Designing a minibinder for an OmpR/PhoB-type domain-containing protein

The binder covers an exposed strand and its flanking helices on an OmpR/PhoB-type domain-containing protein from Campylobacteraceae.

Target sequence: MNRFRNLNLMLVTNEKKLISKAKHSSSNFKNLYIQNSDDFISAYLNSNVAIDAVVLDLDDDEKIDLSAILYIHPNQQFIFLASKRQIYVDFLDKFRGGKSAVLFKPIKFSAILDNLTLMLKNKDKKSENLINLNDKISINLEKEKIYENGKEIFLTPMMHKLMLLLCANLDSLVTFEMIESSVYESVPNSRIVVQNLVGNLKRKFSLDIKSIYAKGYMLQSFQSQ

Starting binder: MIRTILETDDFTITHSPDSGYMLRDNKTGFTLQIPPDAAEELSSADDPDAAGDRYLLRLRRRR

Structure prediction before any mutation:
Amino acid sequence: MNRFRNLNLMLVTNEKKLISKAKHSSSNFKNLYIQNSDDFISAYLNSNVAIDAVVLDLDDDEKIDLSAILYIHPNQQFIFLASKRQIYVDFLDKFRGGKSAVLFKPIKFSAILDNLTLMLKNKDKKSENLINLNDKISINLEKEKIYENGKEIFLTPMMHKLMLLLCANLDSLVTFEMIESSVYESVPNSRIVVQNLVGNLKRKFSLDIKSIYAKGYMLQSFQSQ
Amino acid sequence: MIRTILETDDFTITHSPDSGYMLRDNKTGFTLQIPPDAAEELSSADDPDAAGDRYLLRLRRRR
């Protein structure tokens, strides 16, 4: 019923029946954005909220390029809609190994909801008390505690808030605006203040924090390979 | 209602009346709608992980 109440969904299709069903169900979502293939990338990149899933109708634009989205959100979840054989070949070549689902037309909107439910179940299977940021640093987000080599450490209030914000949005863009509102109670006089705080955190703990030009930062998940 | 038909370390198959059968590669998260006869073949295989690997490989090499 409201199982998607915290989910921001972007729907990219020209199919009027799907659009109508989505609008009828809009109260099921935190936000529902309906876009056409010509402008959804711009809308996505300019969004100030995290888009939890993008439902993308591949039949509307066979030359779609998702590289800009995947640059800032490498783990962005997609649900691709397609006619069978054409999308099968082109999609697999372009989008191998991503977190995505492929549905073949004809598609009921309820099939999209089923796949959103599956995505939420898979996120819930990652039950953890502790998130590893590198070989030495880990965090318990629920208790808001940071550990270095298994021993709890304490940061300045601002660094603590920044660390929690980045970890709560692991592998996702954290904008300057999010940092300003969550870490500072008022907008700093200069963006350099934010840059210095992030830089200090990165250097102090050797964190894998990527700078996203003109937008903000992303703490990338630690994967021992 | 979504029901789990098969769950191994590498693959998961689910079914629902609206989305049919979905095959998920658990390592990557890639999920694909598959026909009922493919779902039966994979779920009844002696080695479902090997069968799933072959199925996904076949799909990628159809060109």
């Amino acid at each position: 019923m409201n199982r998607f109440r915290n989910l921001n969904l972007m729907l990219v299709t020209n199919e009027k029946k799907l659009i109508s069903k989505a609008k009828h169900s809009s109260s099921n979502f935190k936000n529902l954005y309906i876009q056409n293939s010509d402008d959804f990338i711009s809308a996505y990149l300019n969004s100030n909220v995290a888009i939890d899933a993008v439902v993308l109708d591949l039949d509307d634009d066979e030359k779609i390029d998702l590289s800009a989205i995947l640059y800032i959100h490498p783990n962005q979840q997609f649900i691709f809609l397609a006619s069978k054989r054409q999308i099968y070949v082109d999609f697999l070549d372009k989008f191998r190994g991503g977190k995505s689902a492929v549905l073949f037309k004809p598609i009921k909107f309820s099939a999209i909801l089923d796949n959103l439910t599956l995505m939420l179940k898979n996120k819930d299977k990652k039950s953890e008390n502790l998130i590893n940021l590198n070989d030495k640093i880990s965090i318990n987000l629920e208790k808001e505690k940071i550990y270095e080599n298994g021993k709890e450490i304490f940061l300045t209030p601002m660094m603590h808030k920044l660390m929690l914000l980045l970890c709560a949005n692991l592998d996702s863009l954290v904008t300057f605006e999010m940092i300003e509102s969550s870490v500072y109670e008022s907008v700093p006089n200069s963006r350099i203040v934010v840059q210095n705080l992030v830089g200090n955190l990165k250097r102090k703990f050797s964190l894998d924090i990527k700078s996203i030009y003109a937008k903000g930062y992303m703490l990338q998940s630690f994967q021992s390979q | 209602m979504i029901r789990t038909i098969l769950e191994t370390d590498d693959f998961t198959i689910t079914h629902s009346p609206d989305s049919g059968y979905m095959l998920r590669d658990n390592k990557t998260g890639f999920t694909l709608q598959i026909p009922p006869d493919a779902a039966e073949e994979l779920s009844s295989a002696d080695d479902p992980d090997a069968a799933g690997d072959r199925y996904l490989l076949r799909l990628r090499r159809r060109r």

The binder has 63 residues, so every higher number below belongs to the target. Initially, its fourth strand pairs through T31 and Q33 with target S100 and V102. Its loop residues S16, D18 and S19 meet the helix bearing S110 and D114, while its second helix lies against Y88 and L92. All structures and effects described here come from computational prediction, not measurement.

1. What do F30G, in the fourth strand, and R62F, in the tail, do to the starting design? Result: Predicted affinity is lower. F30 rests against target L92 and V102, while R62 only grazes Y88. The variant cannot be placed reliably, but glycine plausibly leaves a hydrophobic patch uncovered.

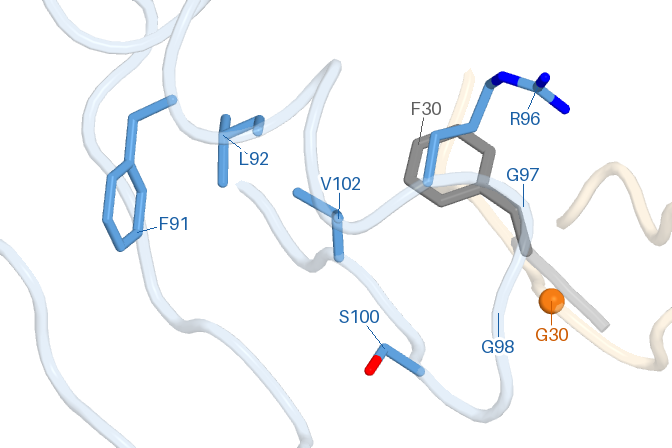
F30G near target L92 and V102, with the old side chain gray, the new residue orange and the target's residues blue. Only one of the repeated predictions is pictured each time, with dashes for its possible hydrogen bonds; some don't hold up in repeat predictions, and the text doesn't count them.

2. How does the starting design respond to I2V, E7P and F30Y? Result: It is predicted to bind far worse, with no dependable binding geometry. Valine shortens a loop side chain touching target D114, T117 and L118, proline may disrupt the first strand, and tyrosine brings a hydroxyl toward nonpolar L92 and V102. Any could be responsible.

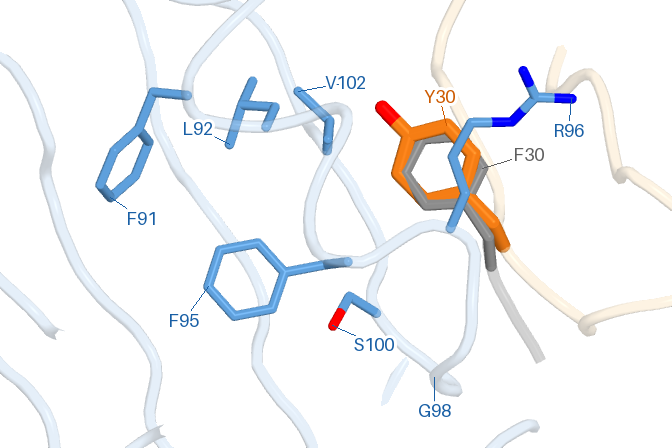
F30Y beside target L92, F95 and V102.

3. What follows from the loop substitutions S16D and T28S? Result: Predicted affinity is far lower, and the binder's placement is uncertain. S16 hydrogen-bonds to target D114, so aspartate there probably brings like charges together. T28 only skims G98 and K99.

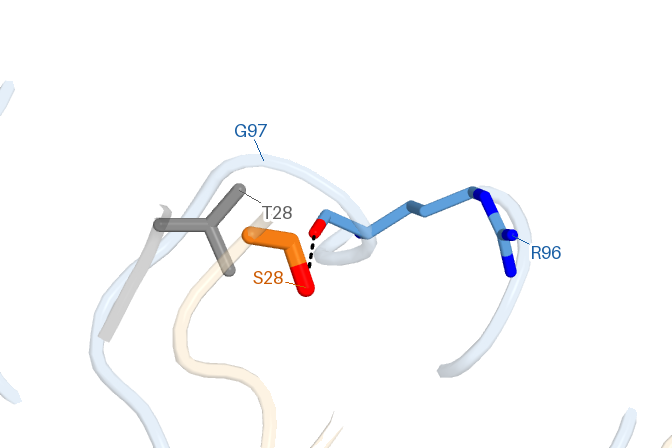
T28S near target R96 and G97.

4. What about D18E, M22V and R24P? Result: This design is predicted to bind much worse and has no clear pose. Lengthening D18 may disturb its salt bridge to target K108 and hydrogen bond to S110. In the third strand, valine may not reach L103 as M22 does, and proline may break backbone pairing.

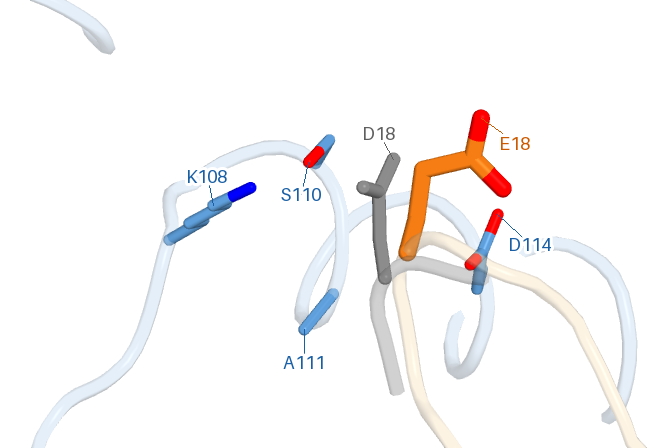
D18E, laid onto the earlier pose, with target K108, S110 and D114.

5. How do the strand substitutions E7Q, M22T and L32Y fare? Result: Much lower affinity is predicted, without a trustworthy pose. E7 hardly reaches target K125, but M22 contacts L103, and L32 sits against V102 and F104. Small, polar threonine and bulky tyrosine may suit these nonpolar spots poorly.

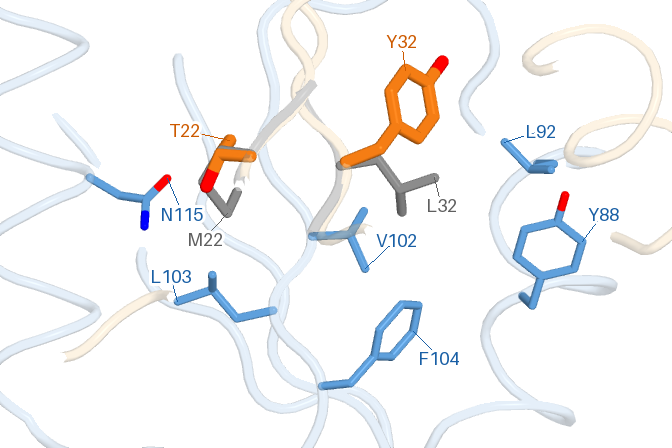
L32Y and M22T, laid onto the earlier pose, with target V102, L103 and F104.

6. What if S16D comes with M22K? Result: The design is predicted to bind far worse, and its contacts are unresolved. The substitutions would put an acid beside target D114 and a charge against hydrophobic L103. Both designs containing S16D fare badly, though neither isolates it.

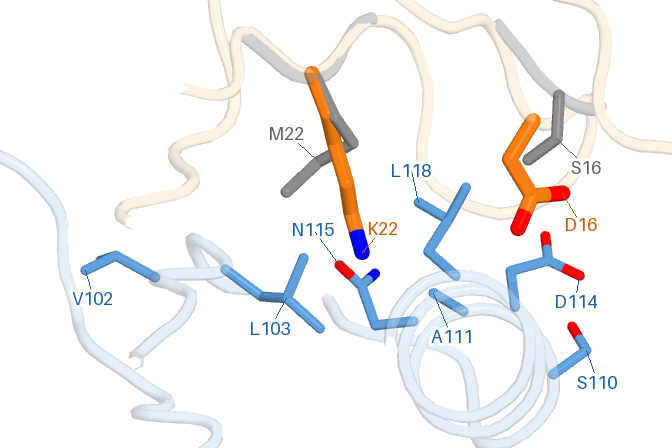
M22K and S16D, laid onto the earlier pose, with target L103 and D114.

7. What is the effect of R24Q with R58W, in the second helix? Result: Predicted affinity is about unchanged. Arginine and glutamine at 24 both just brush target N122, and neither residue at 58 makes a lasting contact, which probably explains the tolerance. The start remains the best design so far.

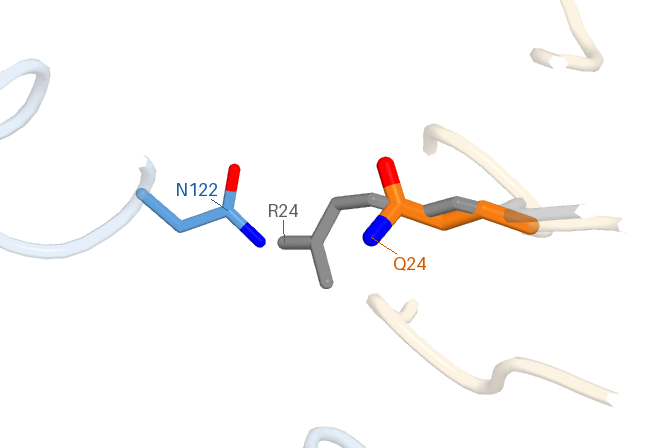
R24Q beside target N122.

8. What happens with L32I and, in the second helix, R60V? Result: Predicted affinity is higher, and both are carried forward. Isoleucine keeps the contacts with target V102 and F104, while position 60 moves from L92 to D93. Binder F30 gains packing against F95 and R96, and D18 loses its salt bridge to K108. The added packing may explain the gain, but neither substitution can be credited alone.

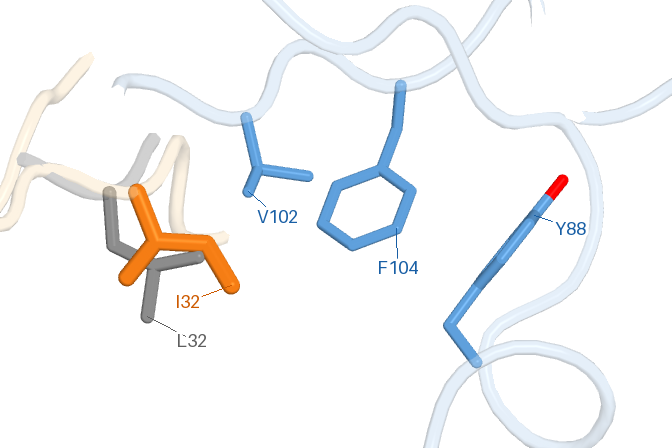
L32I with target Y88, V102 and F104.

9. How do D18I and R62E affect the best design so far? Result: It is predicted to bind far worse and cannot be positioned with confidence. Isoleucine cannot replace the side-chain hydrogen bond from D18 to target S110, and glutamate at 62 may be repelled by nearby D90.

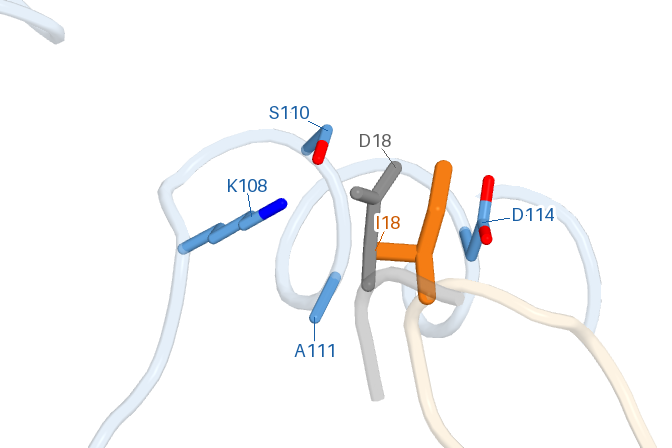
D18I with target S110, A111 and D114.

10. What do F30T, L59F and V60R do together? Result: The design is predicted to bind better and becomes the best design so far. Where L59 only grazes target V89, F59 lies against R85, Y88 and F104 and makes a backbone hydrogen bond to R85. T30 gives up the contacts of F30 with F95, R96, G98 and V102, and the restored R60 touches the target only lightly. Binder T28 loses G97, and I32 loses F104. The new ring at 59 plausibly outweighs these losses.

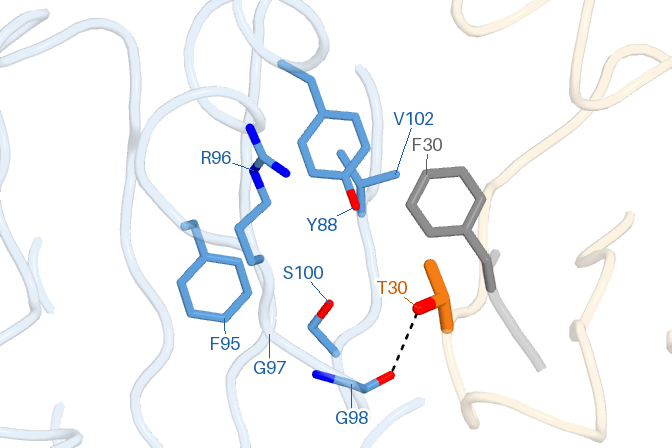
F30T with target Y88, F95, R96 and V102.

11. What comes of D18H and, in the fourth strand, T31S? Result: Higher affinity is predicted, and both are kept. Histidine gives up the hydrogen bond to target S110 but removes a negative charge near D114, packs along S110, A111 and D114, and makes a backbone hydrogen bond to D114. Binder S19 gains a hydrogen bond to N115, while S16 trades its bond to D114 for packing. S31 preserves the strand contacts of T31, so the loop is the likelier source of the gain.

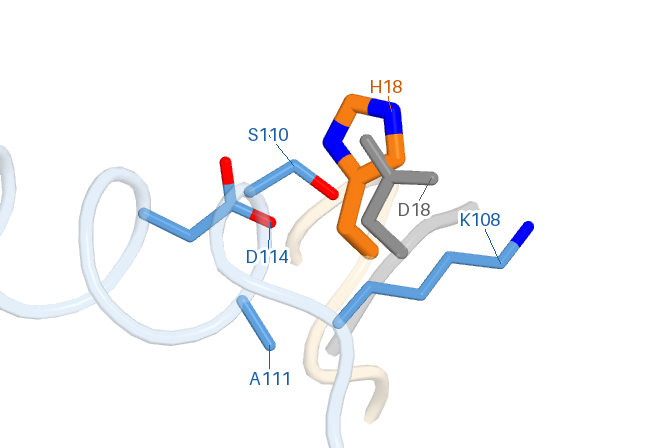
D18H with target S110, A111 and D114.

12. How do E7R and I32V change matters? Result: Predicted affinity is lower. In the best design so far, E7 forms a salt bridge with target K125, whereas the like-charged arginine finds no stable partner. V32 keeps V102 and adds F104, making the lost charge pair the more evident explanation.

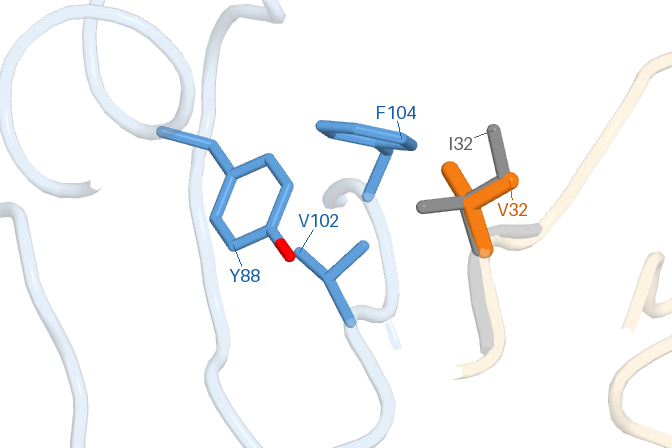
I32V with target Y88, V102 and F104.

13. What about H18Q with R60K? Result: This design is predicted to bind worse. Glutamine hydrogen-bonds to target S110 but lacks histidine's contact with A111 and backbone bond to D114. Binder S16 regains its bond to D114, but S19 loses its bonds to D114 and N115. Position 60 stays marginal, suggesting that the loop's fit is what suffers.

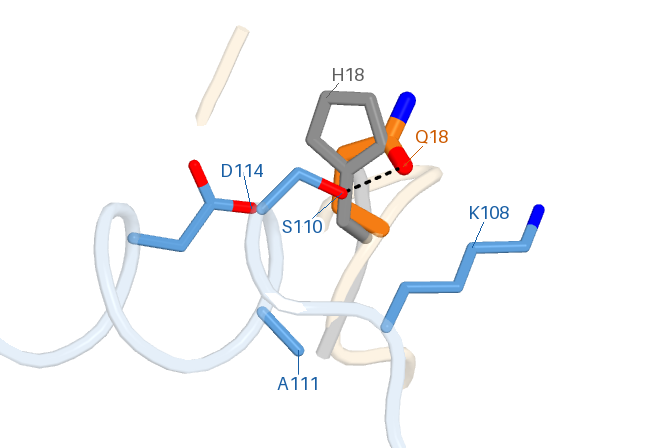
H18Q with target S110, A111 and D114.

14. What follows from S16H and R58A? Result: Predicted affinity is far lower. H16 still touches target D114 and adds L118, while position 58 skims R85 either way. These contacts do not explain so large a drop, though histidine may crowd a site suited to serine.

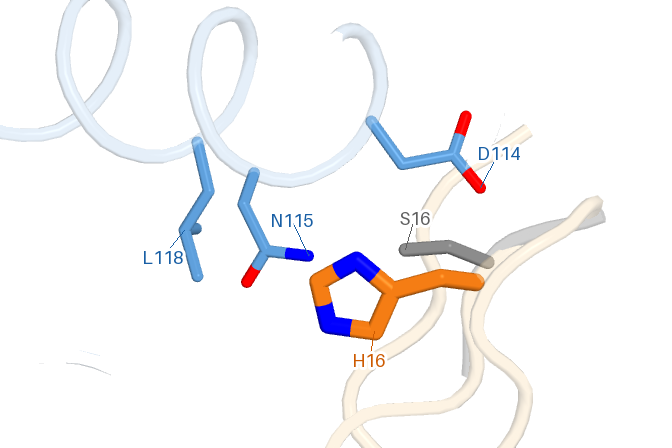
S16H with target D114, N115 and L118.

15. What if T30F and F59L restore two starting residues? Result: The design is predicted to bind worse. F30 meets target Y88 and V102, and binder I32 gains Y88 and F104. However, leucine loses the close fit of F59 against R85, Y88, V89 and F104, and the backbone bonds from positions 59 and 61 to R85 disappear. Phenylalanine appears more useful at 59 than at 30.

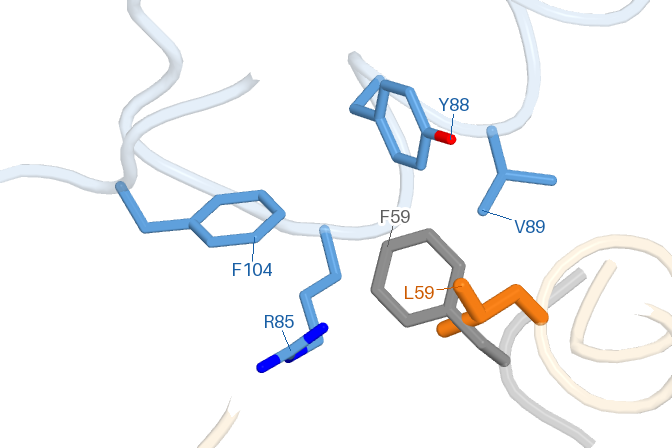
F59L with target R85, Y88, V89 and F104.

16. How do R24A, G29Q and F59I fare? Result: Lower affinity is predicted. In the fourth strand, Q29 adds hydrogen bonds to target K99 and S100, and I32 gains Y88 and F104, though S31 loses A101. A24 makes no lasting contact. Isoleucine at 59, like leucine, only brushes R85 and V89, and the backbone bonds to R85 vanish, again suggesting that the ring matters.

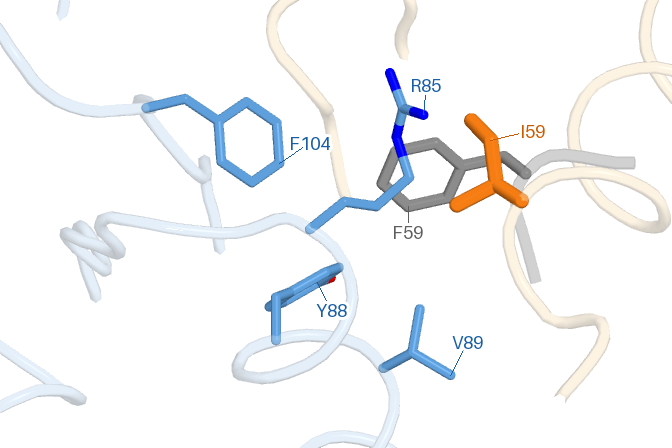
F59I with target R85, Y88, V89 and F104.

The best overall is design 11, which carries D18H, F30T, T31S, L32I and L59F and is predicted to bind far better than the start.

Final binder: MIRTILETDDFTITHSPHSGYMLRDNKTGTSIQIPPDAAEELSSADDPDAAGDRYLLRFRRRR

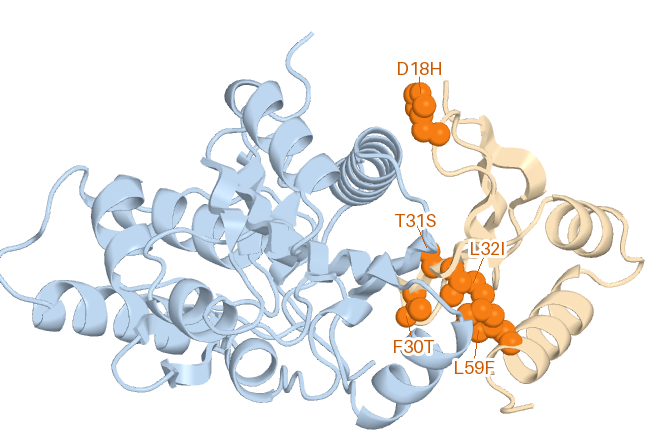
The final complex, with the target pale blue, the binder pale orange and side chains that differ from the start as orange spheres.

The predictions favor a binder that pairs its backbone at 31 and 33 with target S100 and V102, supported by nonpolar M22 and I32 against L103 and V102. On one side, they favor an aromatic ring at 59 against R85, Y88, V89 and F104, with which threonine suffices at 30. On the other, they favor small, uncharged S16 and S19 with H18 around target D114, I2 and T14 against L118, and an acid at 7 facing K125. Positions 24 and 58 tolerate some change. Since every design combines substitutions, the cautions are inferences: avoid acids near D114, bulk at 16, isoleucine at 18, short or charged residues at 22, proline in the strands, and aliphatic replacements for F59.